The target is an invasion protein from Hyphomicrobiales.

Target sequence: MKHLTSPTVLLALICAGSAFAQAQRSPAAAQGQQRPAAAAPAPGGVSQPDNTTATYGDWTHRCQQGVGTRICEVVQTLQVQGQQGPVALVAVGRPVKTEPYKLVVQVAPNVTLGPNAGVRVALGEKDEGTLAAFSRCIPGGCFAEVSMSEDLLKRWRGYSDGGQLRFQDAANRPVTLPFSFRGFQAAAEALAREP

Starting nanobody, numbered sequentially along the chain: DVQLVESGGGLVQPGGSLRLSCAYSGSFQFIDGMDWYRQAPGKERELVAGIVSEGGNAADSTNYADSVKGRFTISRDSAKNTVYLQMNSLKPEDTAVYYCNAVGYILGGEYRYWGQGTQVTVSS

Modelled complex:
């Protein structure tokens, strides 16, 4: 009986959606079928030559031209055989050159939420890891974020073994996803050279 | 990386039909939805149609510009990573370059990815 129209239900048009993450990206269908206003058009609708990508081992340094801004990251996607698209994504970058580097993990939305919920990002099996707290969830995933200290960045750049993402699924079961540091140092150097 | 390739444009007479396709590849970033935009010569780019996944068990939702309601239909085939725009009862004012657009994320920030566009010309 529960699935009567749960999503078609729900809320507040023009009122800024304080609605749970579904209203953040504004999965607006439930709110009377409003979509977010279209972003300002990207410069040119042709291939965007200012968007760049380069692969370093298991990491990709990529940059995208947004509206009036260019933002870059180094990123690794994690895939599971038999599923379309990645199941997790690990990214490092800084949104503004004057701010510290930030670590962002995107995982599937089937996770436990609550105080201190997030993804622990560990350098090997014996490392306690750094907690990236969940900041928001959208239909396609939950984002976990943490500022990346200079010391942590130095540890990552010097590390050559495997890493782990650790979190709990919606049934409170532990999940561990391995990821690679192969090529991270070179990717991070490329990122640091961005203006 | 997110890549978008539009196809299916061309020259058609008024009252005719075309079906545009947008093939996409890439990571998690396609999870929110995809849109079709168009830009006529000398005009601003405008939204034509959008399709959004609602998450969970909800069906996709769609929206249309008033000028195309009842004539255009957006749909997707998730197995083929493709979004379609069926355009019926075409008019000269539908002449434009049509762009596919997807929402993606860089460091958790929302960004829109654009294809190269496909020309649609409606002329006698």
């Amino acid at each position: 009986m529960k699935h009567l129209t749960s999503p078609t239900v729900l809320l507040a048009l023009i009122c800024a959606g304080s609605a749970f993450a579904q209203a953040q990206r504004s999965p607006a269908a439930a709110q009377g079928q409003q979509r977010p206003a279209a972003a300002a058009p990207a410069p040119g609708g042709v291939s965007q030559p200012d968007n760049t990508t380069a692969t370093y081992g298991d990491w990709t340094h990529r940059c995208q031209q947004g509206v009036g801004t260019r933002i870059c990251e180094v990123v690794q996607t994690l895939q599971v055989q038999g599923q379309q698209g990645p199941v997790a994504l690990v990214a490092v970058g800084r949104p503004v050159k004057t701010e510290p580097y930030k670590l962002v993990v995107q995982v599937a939305p089937n996770v436990t939420l609550g105080p201190n919920a997030g993804v622990r990002v560990a350098l090997g099996e014996k490392d306690e890891g750094t907690l990236a707290a969940f900041s928001r969830c959208i239909p396609g995933g939950c984002f976990a974020e943490v500022s990346m200290s200079e010391d942590l960045l130095k540890r990552w750049r010097g590390y050559s073994d495997g890493g782990q993402l650790r979190f709990q699924d919606a049934a409170n079961r532990p999940v561990t996803l391995p990821f690679s540091f192969r090529g991270f140092q070179a990717a991070a150097e490329a990122l640091a050279r961005e203006p | 990386d997110v890549q978008l390739v539009e196809s299916g444009g061309g020259l058609v007479q008024p009252g005719g039909s075309l079906r545009l396709s947008c093939a996409y590849s890439g990571s998690f970033q396609f999870i929110d939805g995809m849109d079709w935009y168009r830009q006529a010569p000398g005009k601003e780019r405008e939204l034509v149609a959008g399709i959004v996944s609602e998450g969970g068990n909800a069906a996709d939702s769609t929206n249309y510009a008033d000028s195309v309601k009842g004539r255009f239909t957006i749909s997707r085939d998730s197995a083929k990573n493709t979004v379609y725009l069926q355009m019926n009862s075409l008019k000269p004012e539908d002449t434009a370059v049509y762009y596919c657009n997807a929402v993606g994320y860089i460091l958790g920030g929302e960004y829109r990815y654009w294809g190269q566009g496909t020309q649609v010309t409606v002329s006698s």

Every structure and binding outcome here comes from computer prediction, and none was measured in an assay.

Swapped into the starting design, which served as the first baseline, S27Q did not alter predicted binding. The binder's S27, in CDR1, had only grazed the target's R62. The pose shifted, and the longer glutamine grazed the target's T60 instead. One marginal contact had replaced another, and the baseline stayed as it was.

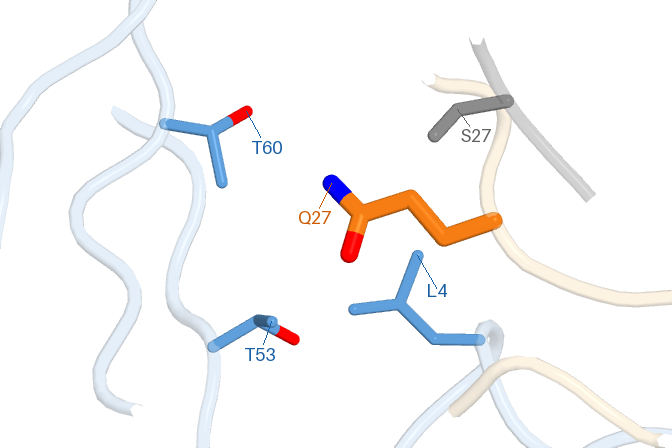
S27Q near target residues L4, T53 and T60, with the old binder laid onto the new pose, the old side chain in gray, the new one in orange and the target's residues in blue. Each close-up shows one of several predicted models, with close polar atoms joined by dashes; the text follows the consensus of the predictions, so the two can differ.

Carrying S27R, the binder was probably no different from the baseline in binding. Arginine brought more reach and a positive charge, but in the shifted pose it merely brushed the target's T77. Position 27 seemed to lie at the rim of the interface, where neither long polar side chain found a firm partner. The edit was not kept.

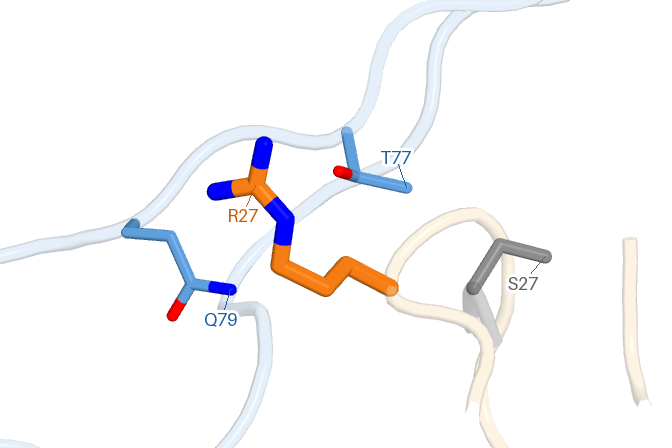
S27R near target residues T77 and Q79, with the old binder laid onto the new pose.

The Q29Y/V103I/I106E variant was predicted to be a far worse binder than the baseline, and was dropped. The binder's Q29 had rested against the target's R62, V103 had no steady contact, and I106, in CDR3, had lain across the target's Q64, I71 and E73. The variant could not be placed reliably, so its new contacts were unknown. A glutamate at 106 would lose greasy contact with I71 and bring a negative charge close to E73. That is a plausible cause, though the three edits were not separated.

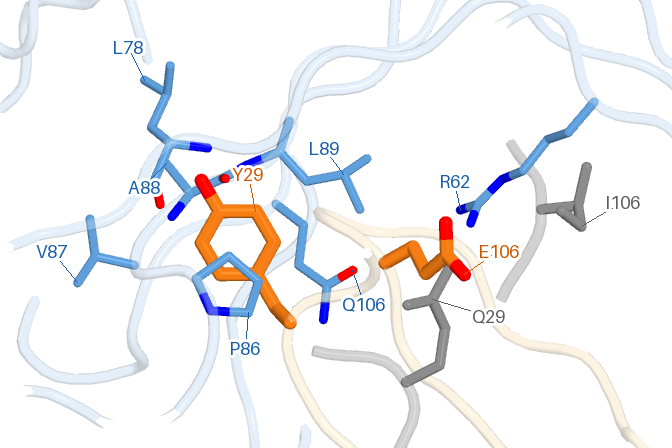
Q29Y and I106E near target residues including R62, P86, L89 and Q106, with the variant laid onto the earlier design's pose.

Introduced into the baseline, D35S left predicted binding about where it was. The binder's D35, in CDR1, had formed a salt bridge with the target's R35, whereas the serine made no steady contact and the pose shifted. Losing the charge pair had no evident cost, which suggests it had contributed little, as is common for salt bridges exposed to water. The baseline kept its aspartate.

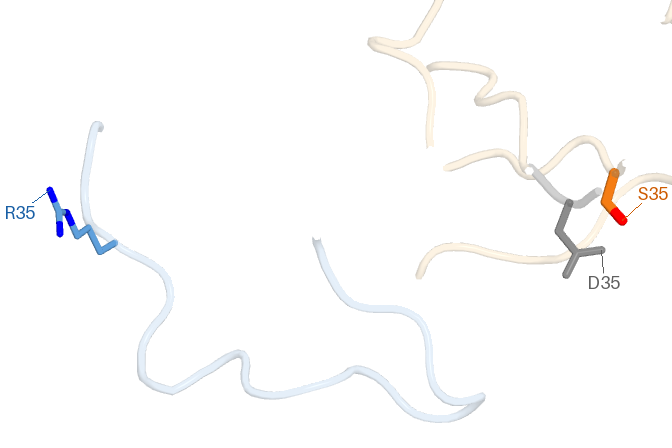
D35S beside the target's R35.

With I31D/D35T/L107F, the binder was probably much weaker than the baseline, and no dependable pose emerged. The binder's I31 had made no steady contact, and the salt bridge at 35 had already looked dispensable. L107 was another matter. This CDR3 leucine nestled among the target's I71, E73, A91, V92, G93, R94, P95 and V104, with a backbone hydrogen bond to E73. A rigid phenyl ring may not have fitted there, although a new charge at 31 could also have disturbed CDR1. None of the edits was kept.

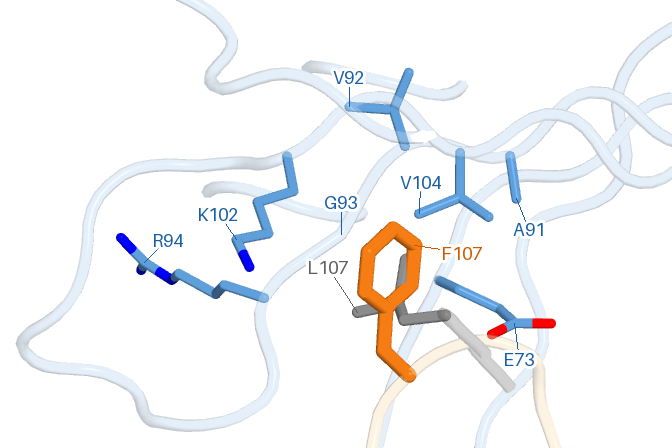
L107F among target residues E73, A91, V92, G93, R94, K102 and V104.

The L107Y variant was a worse binder than the baseline in the prediction, and was set aside. It too lacked a trustworthy pose, and this time the loss could be assigned to position 107 alone. The likely reading is that the hollow around the target's A91, G93 and V104 suited the particular shape of leucine. Tyrosine is longer and flatter, and its hydroxyl needs a partner if it is buried.

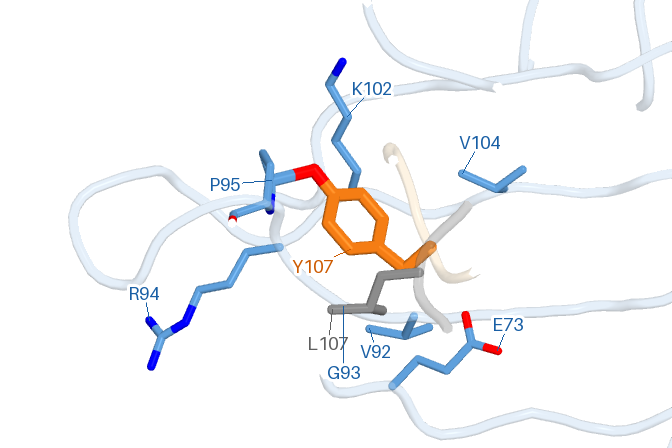
L107Y among target residues E73, V92, G93, R94, P95, K102 and V104.

Swapped into the baseline, D35G/G55H/Y105D severely impaired predicted binding and left the pose uncertain. The binder's Y105, in CDR3, had leaned on the target's I138 and F143, a hydrophobic patch that a short, charged aspartate would cover poorly. G55, in CDR2, had only skimmed the target's P139, and glycine at 35 removed the salt bridge while loosening the backbone. Losing the ring at 105 is an appealing explanation, but any of the three may have contributed. The baseline stood.

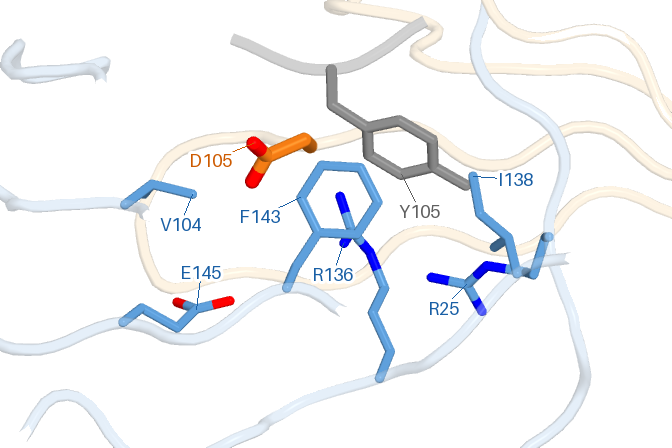
Y105D near target residues including V104, R136, I138 and F143.

Carrying Q29D/I51Q/I106L, the binder was expected to bind about as well as the baseline. Its D29 formed a salt bridge with the target's R62, and Q51, replacing a CDR2 isoleucine with no steady contact, made a backbone hydrogen bond to the target's R25. L106 covered the target's Q64, I71 and E73 just as isoleucine had. The pose shifted, however, and the binder's Y111 lost touch with the target's I71. Gains and losses may have cancelled, or all may have been small, and the edits were not carried forward.

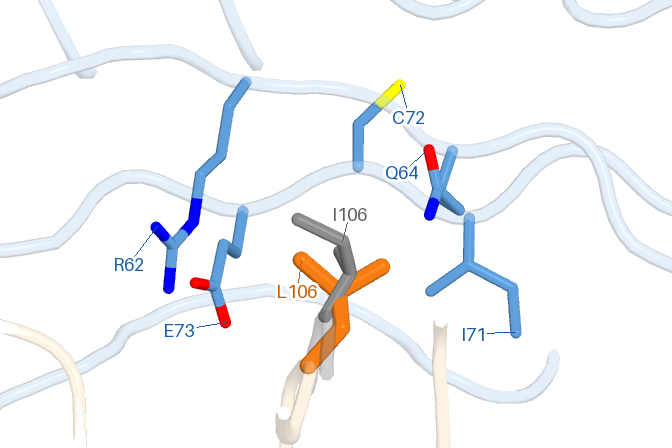
I106L beside target residues R62, Q64, I71, C72 and E73.

Against this target, F28L/I106R/Y113D was a far worse binder than the baseline by prediction, and was discarded. Two aromatic contacts were changed at once: the binder's F28 had sat against the target's P86, and its Y113, in CDR3, against the target's Q64. Arginine at 106 might have paired with the target's E73, but it would also have been near the like charge of R62. With no reliable pose, these possibilities could not be told apart. Both charged residues tried at 106 had now appeared in much weaker variants, though neither was tested alone.

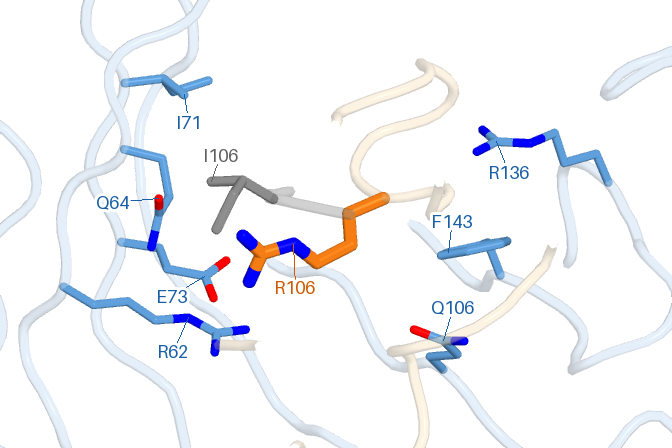
I106R near target residues including R62, Q64, I71 and E73, with the variant laid onto the earlier design's pose.

Placed in the baseline, S27P/F28Y/E110T impaired predicted binding and gave no settled pose. The binder's S27 had been marginal and E110, in CDR3, had no steady contact, leaving F28 on the target's P86 as the only firm contact involved. Proline could have constrained the CDR1 backbone, or the added hydroxyl at 28 could have been awkward, but the contacts did not explain the loss. The baseline was unchanged.

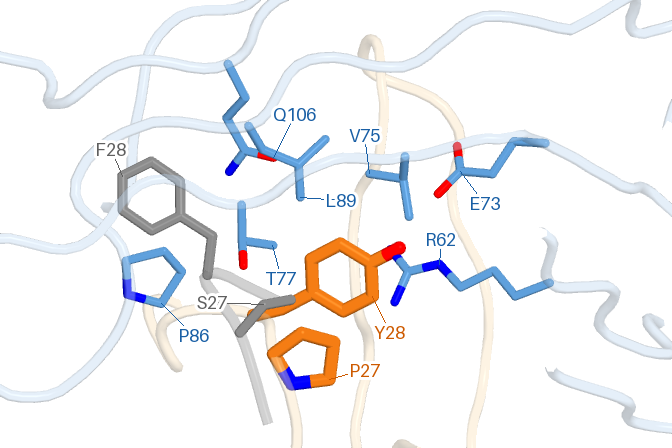
F28Y and S27P near target residues including R62, V75, T77, P86 and L89, with the variant laid onto the earlier design's pose.

With E54R/G55L/Y105F, the binder was probably a much stronger one than the baseline. The most striking change was in CDR2. Where the binder's glycine had only skimmed the target's P139, L55 settled among P86, V87, L89, Q106, V107 and A108, and its backbone hydrogen-bonded to that of the target's G140. The binder's R54 stayed peripheral, lightly touching the target's P109, P139 and G140. F105 kept the ring contact with the target's I138 and F143 and added a backbone hydrogen bond to R62.

The pose shifted as well, bringing the binder's S27 against the target's T53 and letting Q29 contact and hydrogen-bond to the target's T60. Burying a leucine in a largely hydrophobic hollow is the most natural explanation for the gain, but no variant isolated it, so the credit belongs to the set. All three edits went into the new baseline.

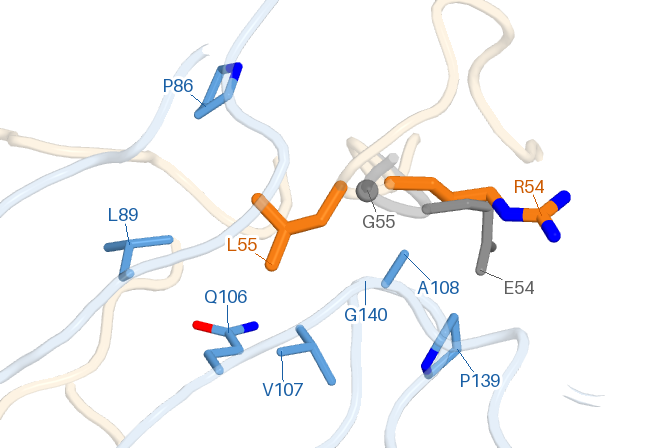
G55L and E54R near target residues P86, L89, Q106, V107, A108, P139 and G140, with the old binder laid onto the new pose.

The F30H/L107I/Y113T variant was modelled as a far worse binder than this new baseline, with no credible pose. In the baseline, the binder's F30 lay on the target's P86 and L89, Y113 both touched and hydrogen-bonded to the target's Q64, and L107 sat in its hollow with backbone hydrogen bonds to the target's E73 and K102. Histidine is more polar than phenylalanine, threonine lacks tyrosine's reach, and isoleucine branches closer to the backbone than leucine. Each could have spoiled a fit, and none was retained.

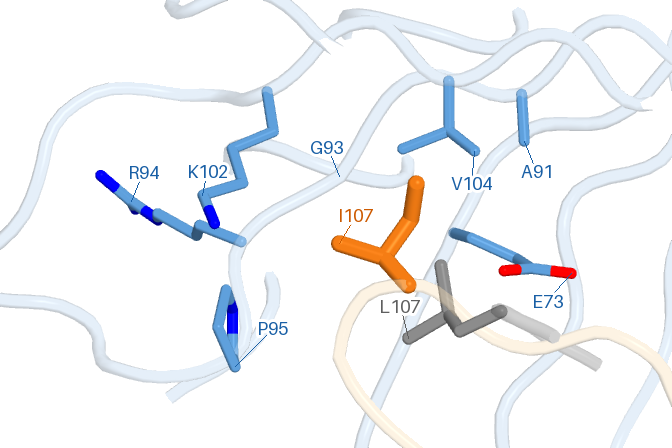
L107I among target residues E73, A91, G93, R94, P95, K102 and V104.

Swapped into the baseline, F28I/Q29R/D32N made little difference to predicted binding. The binder's F28 by now only grazed the target's R62, and isoleucine made no steady contact. Q29 had bonded to the target's T60 and rested on T60, R62 and V75, whereas arginine just reached T77. The hydrogen bond from the binder's D32 to the target's Q106 faded to a light touch with asparagine. In the shifted pose, the binder's F30 gained contact with the target's R62, perhaps compensating. These CDR1 contacts looked negotiable, and the baseline stayed.

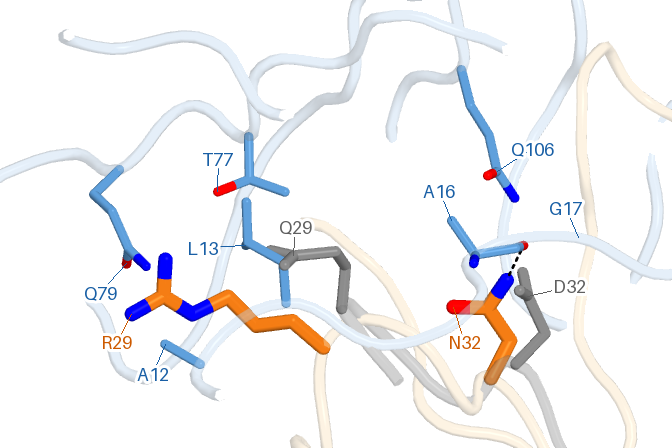
Q29R and D32N near target residues including T77, Q79 and Q106, with the old binder laid onto the new pose.

Carrying Q29G/S53I/I106Y, the binder was probably on a par with the baseline, so these edits were left behind too. Glycine gave up the contacts of Q29, and isoleucine at 53, in CDR2, lost serine's faint touch on the target's G140. The binder's Y106 kept the target's Q64, I71 and E73 and spread onto R62 and C63, while the pose shifted and the binder's Y113 lost its hydrogen bond to Q64. The broader ring may have offset those losses. Position 106 evidently had room for an aromatic side chain.

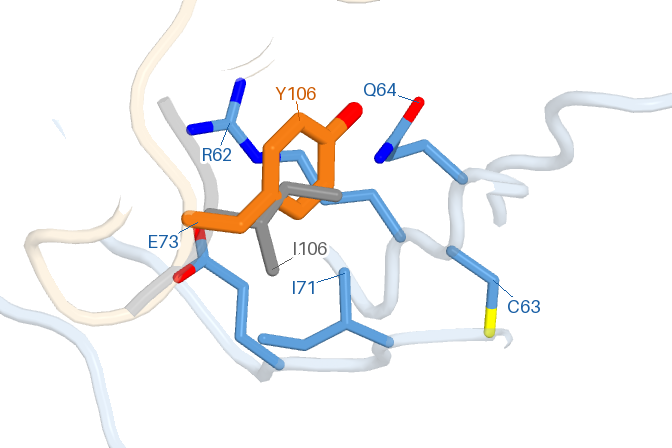
I106Y beside target residues R62, C63, Q64, I71 and E73.

In the prediction, S27N/L55W/L107D was a far worse binder than the baseline, and it was rejected. Besides altering the binder's S27, which rested on the target's T53, it replaced both well-enclosed leucines. Tryptophan may have been too bulky for the hollow by the target's P86 and A108, while aspartate at 107 would put a negative charge in greasy surroundings next to the target's E73. No reliable pose was available to show which mattered more.

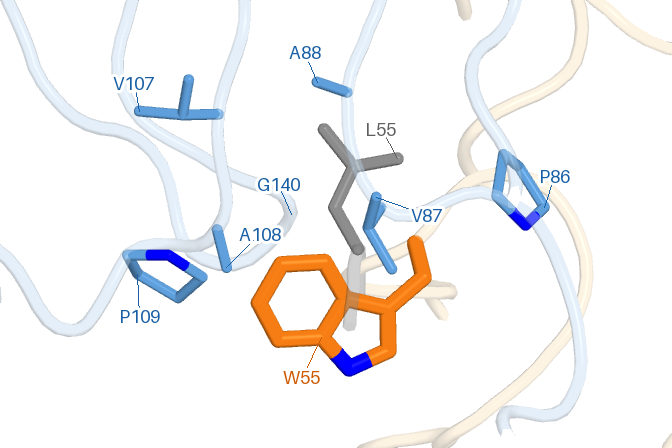
L55W near target residues P86, V87, A88, V107, A108, P109 and G140, with the variant laid onto the earlier design's pose.

Introduced into the baseline, D32S/L107P/Y113N sharply reduced predicted binding, again without a dependable pose. The shorter side chains at 32 and 113 put the hydrogen bonds to the target's Q106 and Q64 at risk. Proline at 107 lacks both leucine's reach and a backbone NH, so it could have disrupted the packing and the backbone bonding near the target's E73 together. The edits were dropped. Every variant that replaced L107 had fared worse, although only tyrosine had been tested by itself.

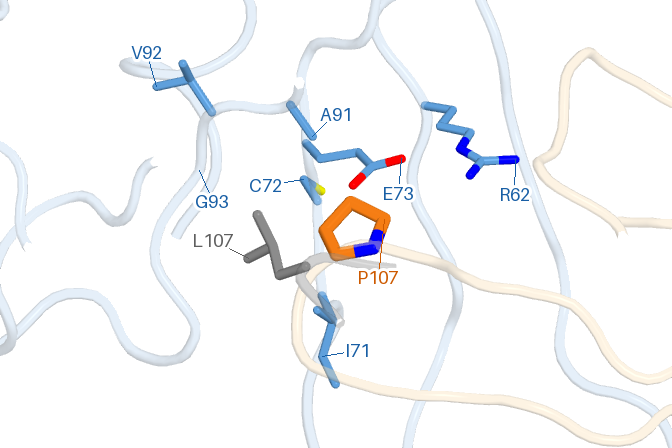
L107P near target residues R62, I71, C72, E73, A91, V92 and G93, with the variant laid onto the earlier design's pose.

With G104E, the binder was probably stronger than the baseline. This CDR3 glycine had made no steady contact, and the glutamate reached out to form a salt bridge with the target's R62. The pose shifted, costing the hydrogen bond from the binder's Q29 to the target's T60 and the backbone bond from F105 to R62. The gain belonged to this single edit, most likely through the new charge pair. An aspartate at 29 had paired with the same arginine without a net gain, albeit alongside other edits, so where the acid sits may matter. G104E was kept.

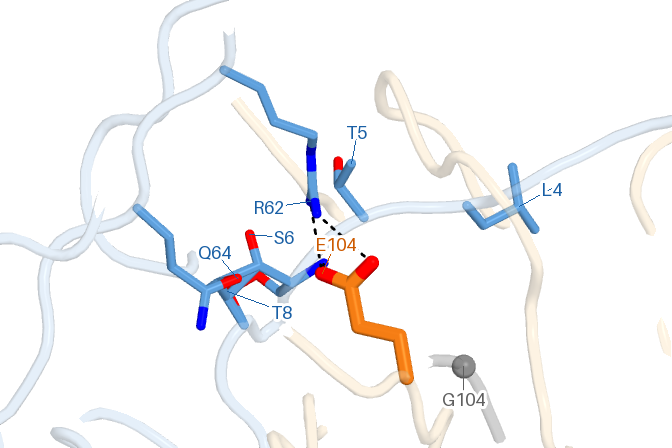
G104E near target residues including R62 and Q64.

The best design overall therefore carried E54R/G55L/G104E/Y105F. It was predicted to bind far better than the starting nanobody, with moderate confidence in the modelled interface.

Final sequence: DVQLVESGGGLVQPGGSLRLSCAYSGSFQFIDGMDWYRQAPGKERELVAGIVSRLGNAADSTNYADSVKGRFTISRDSAKNTVYLQMNSLKPEDTAVYYCNAVEFILGGEYRYWGQGTQVTVSS

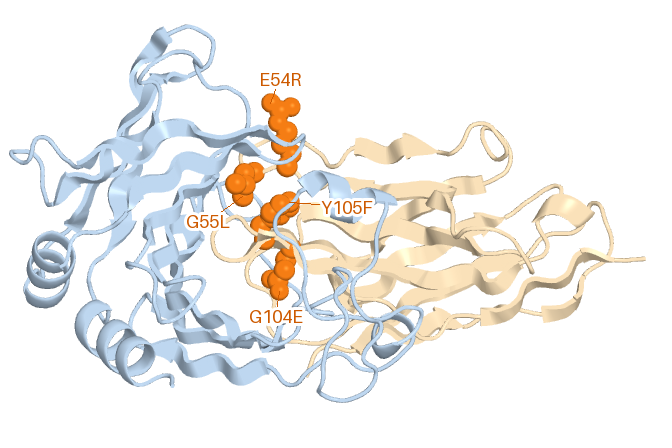
The whole final complex, with the target in pale blue, the binder in pale orange and the side chains that differ from the start as orange spheres.

For this target, the predictions favor a binder that fills two hollows with leucine. The binder's L107 sits by the target's A91, G93 and V104 and holds E73 through its backbone. Its L55 sits among the target's P86, V87, L89 and A108, with a backbone bond to G140, though its benefit was seen only together with R54 and F105. Around these, the predictions favor an aromatic ring at binder position 105 over the target's I138 and F143, an uncharged residue with a sizable greasy surface at 106 over I71, and a glutamate at 104 to meet R62. The binder's F30, on the target's P86 and L89, and Y113, on Q64, also look worth keeping, while 27, 29 and 35 tolerated some substitutions.

The predictions argue most clearly against replacing L107. Less directly, because the edits came in groups, they also discourage a charge at 106, aspartate at 105, histidine or tryptophan at 55, and a short side chain at 113.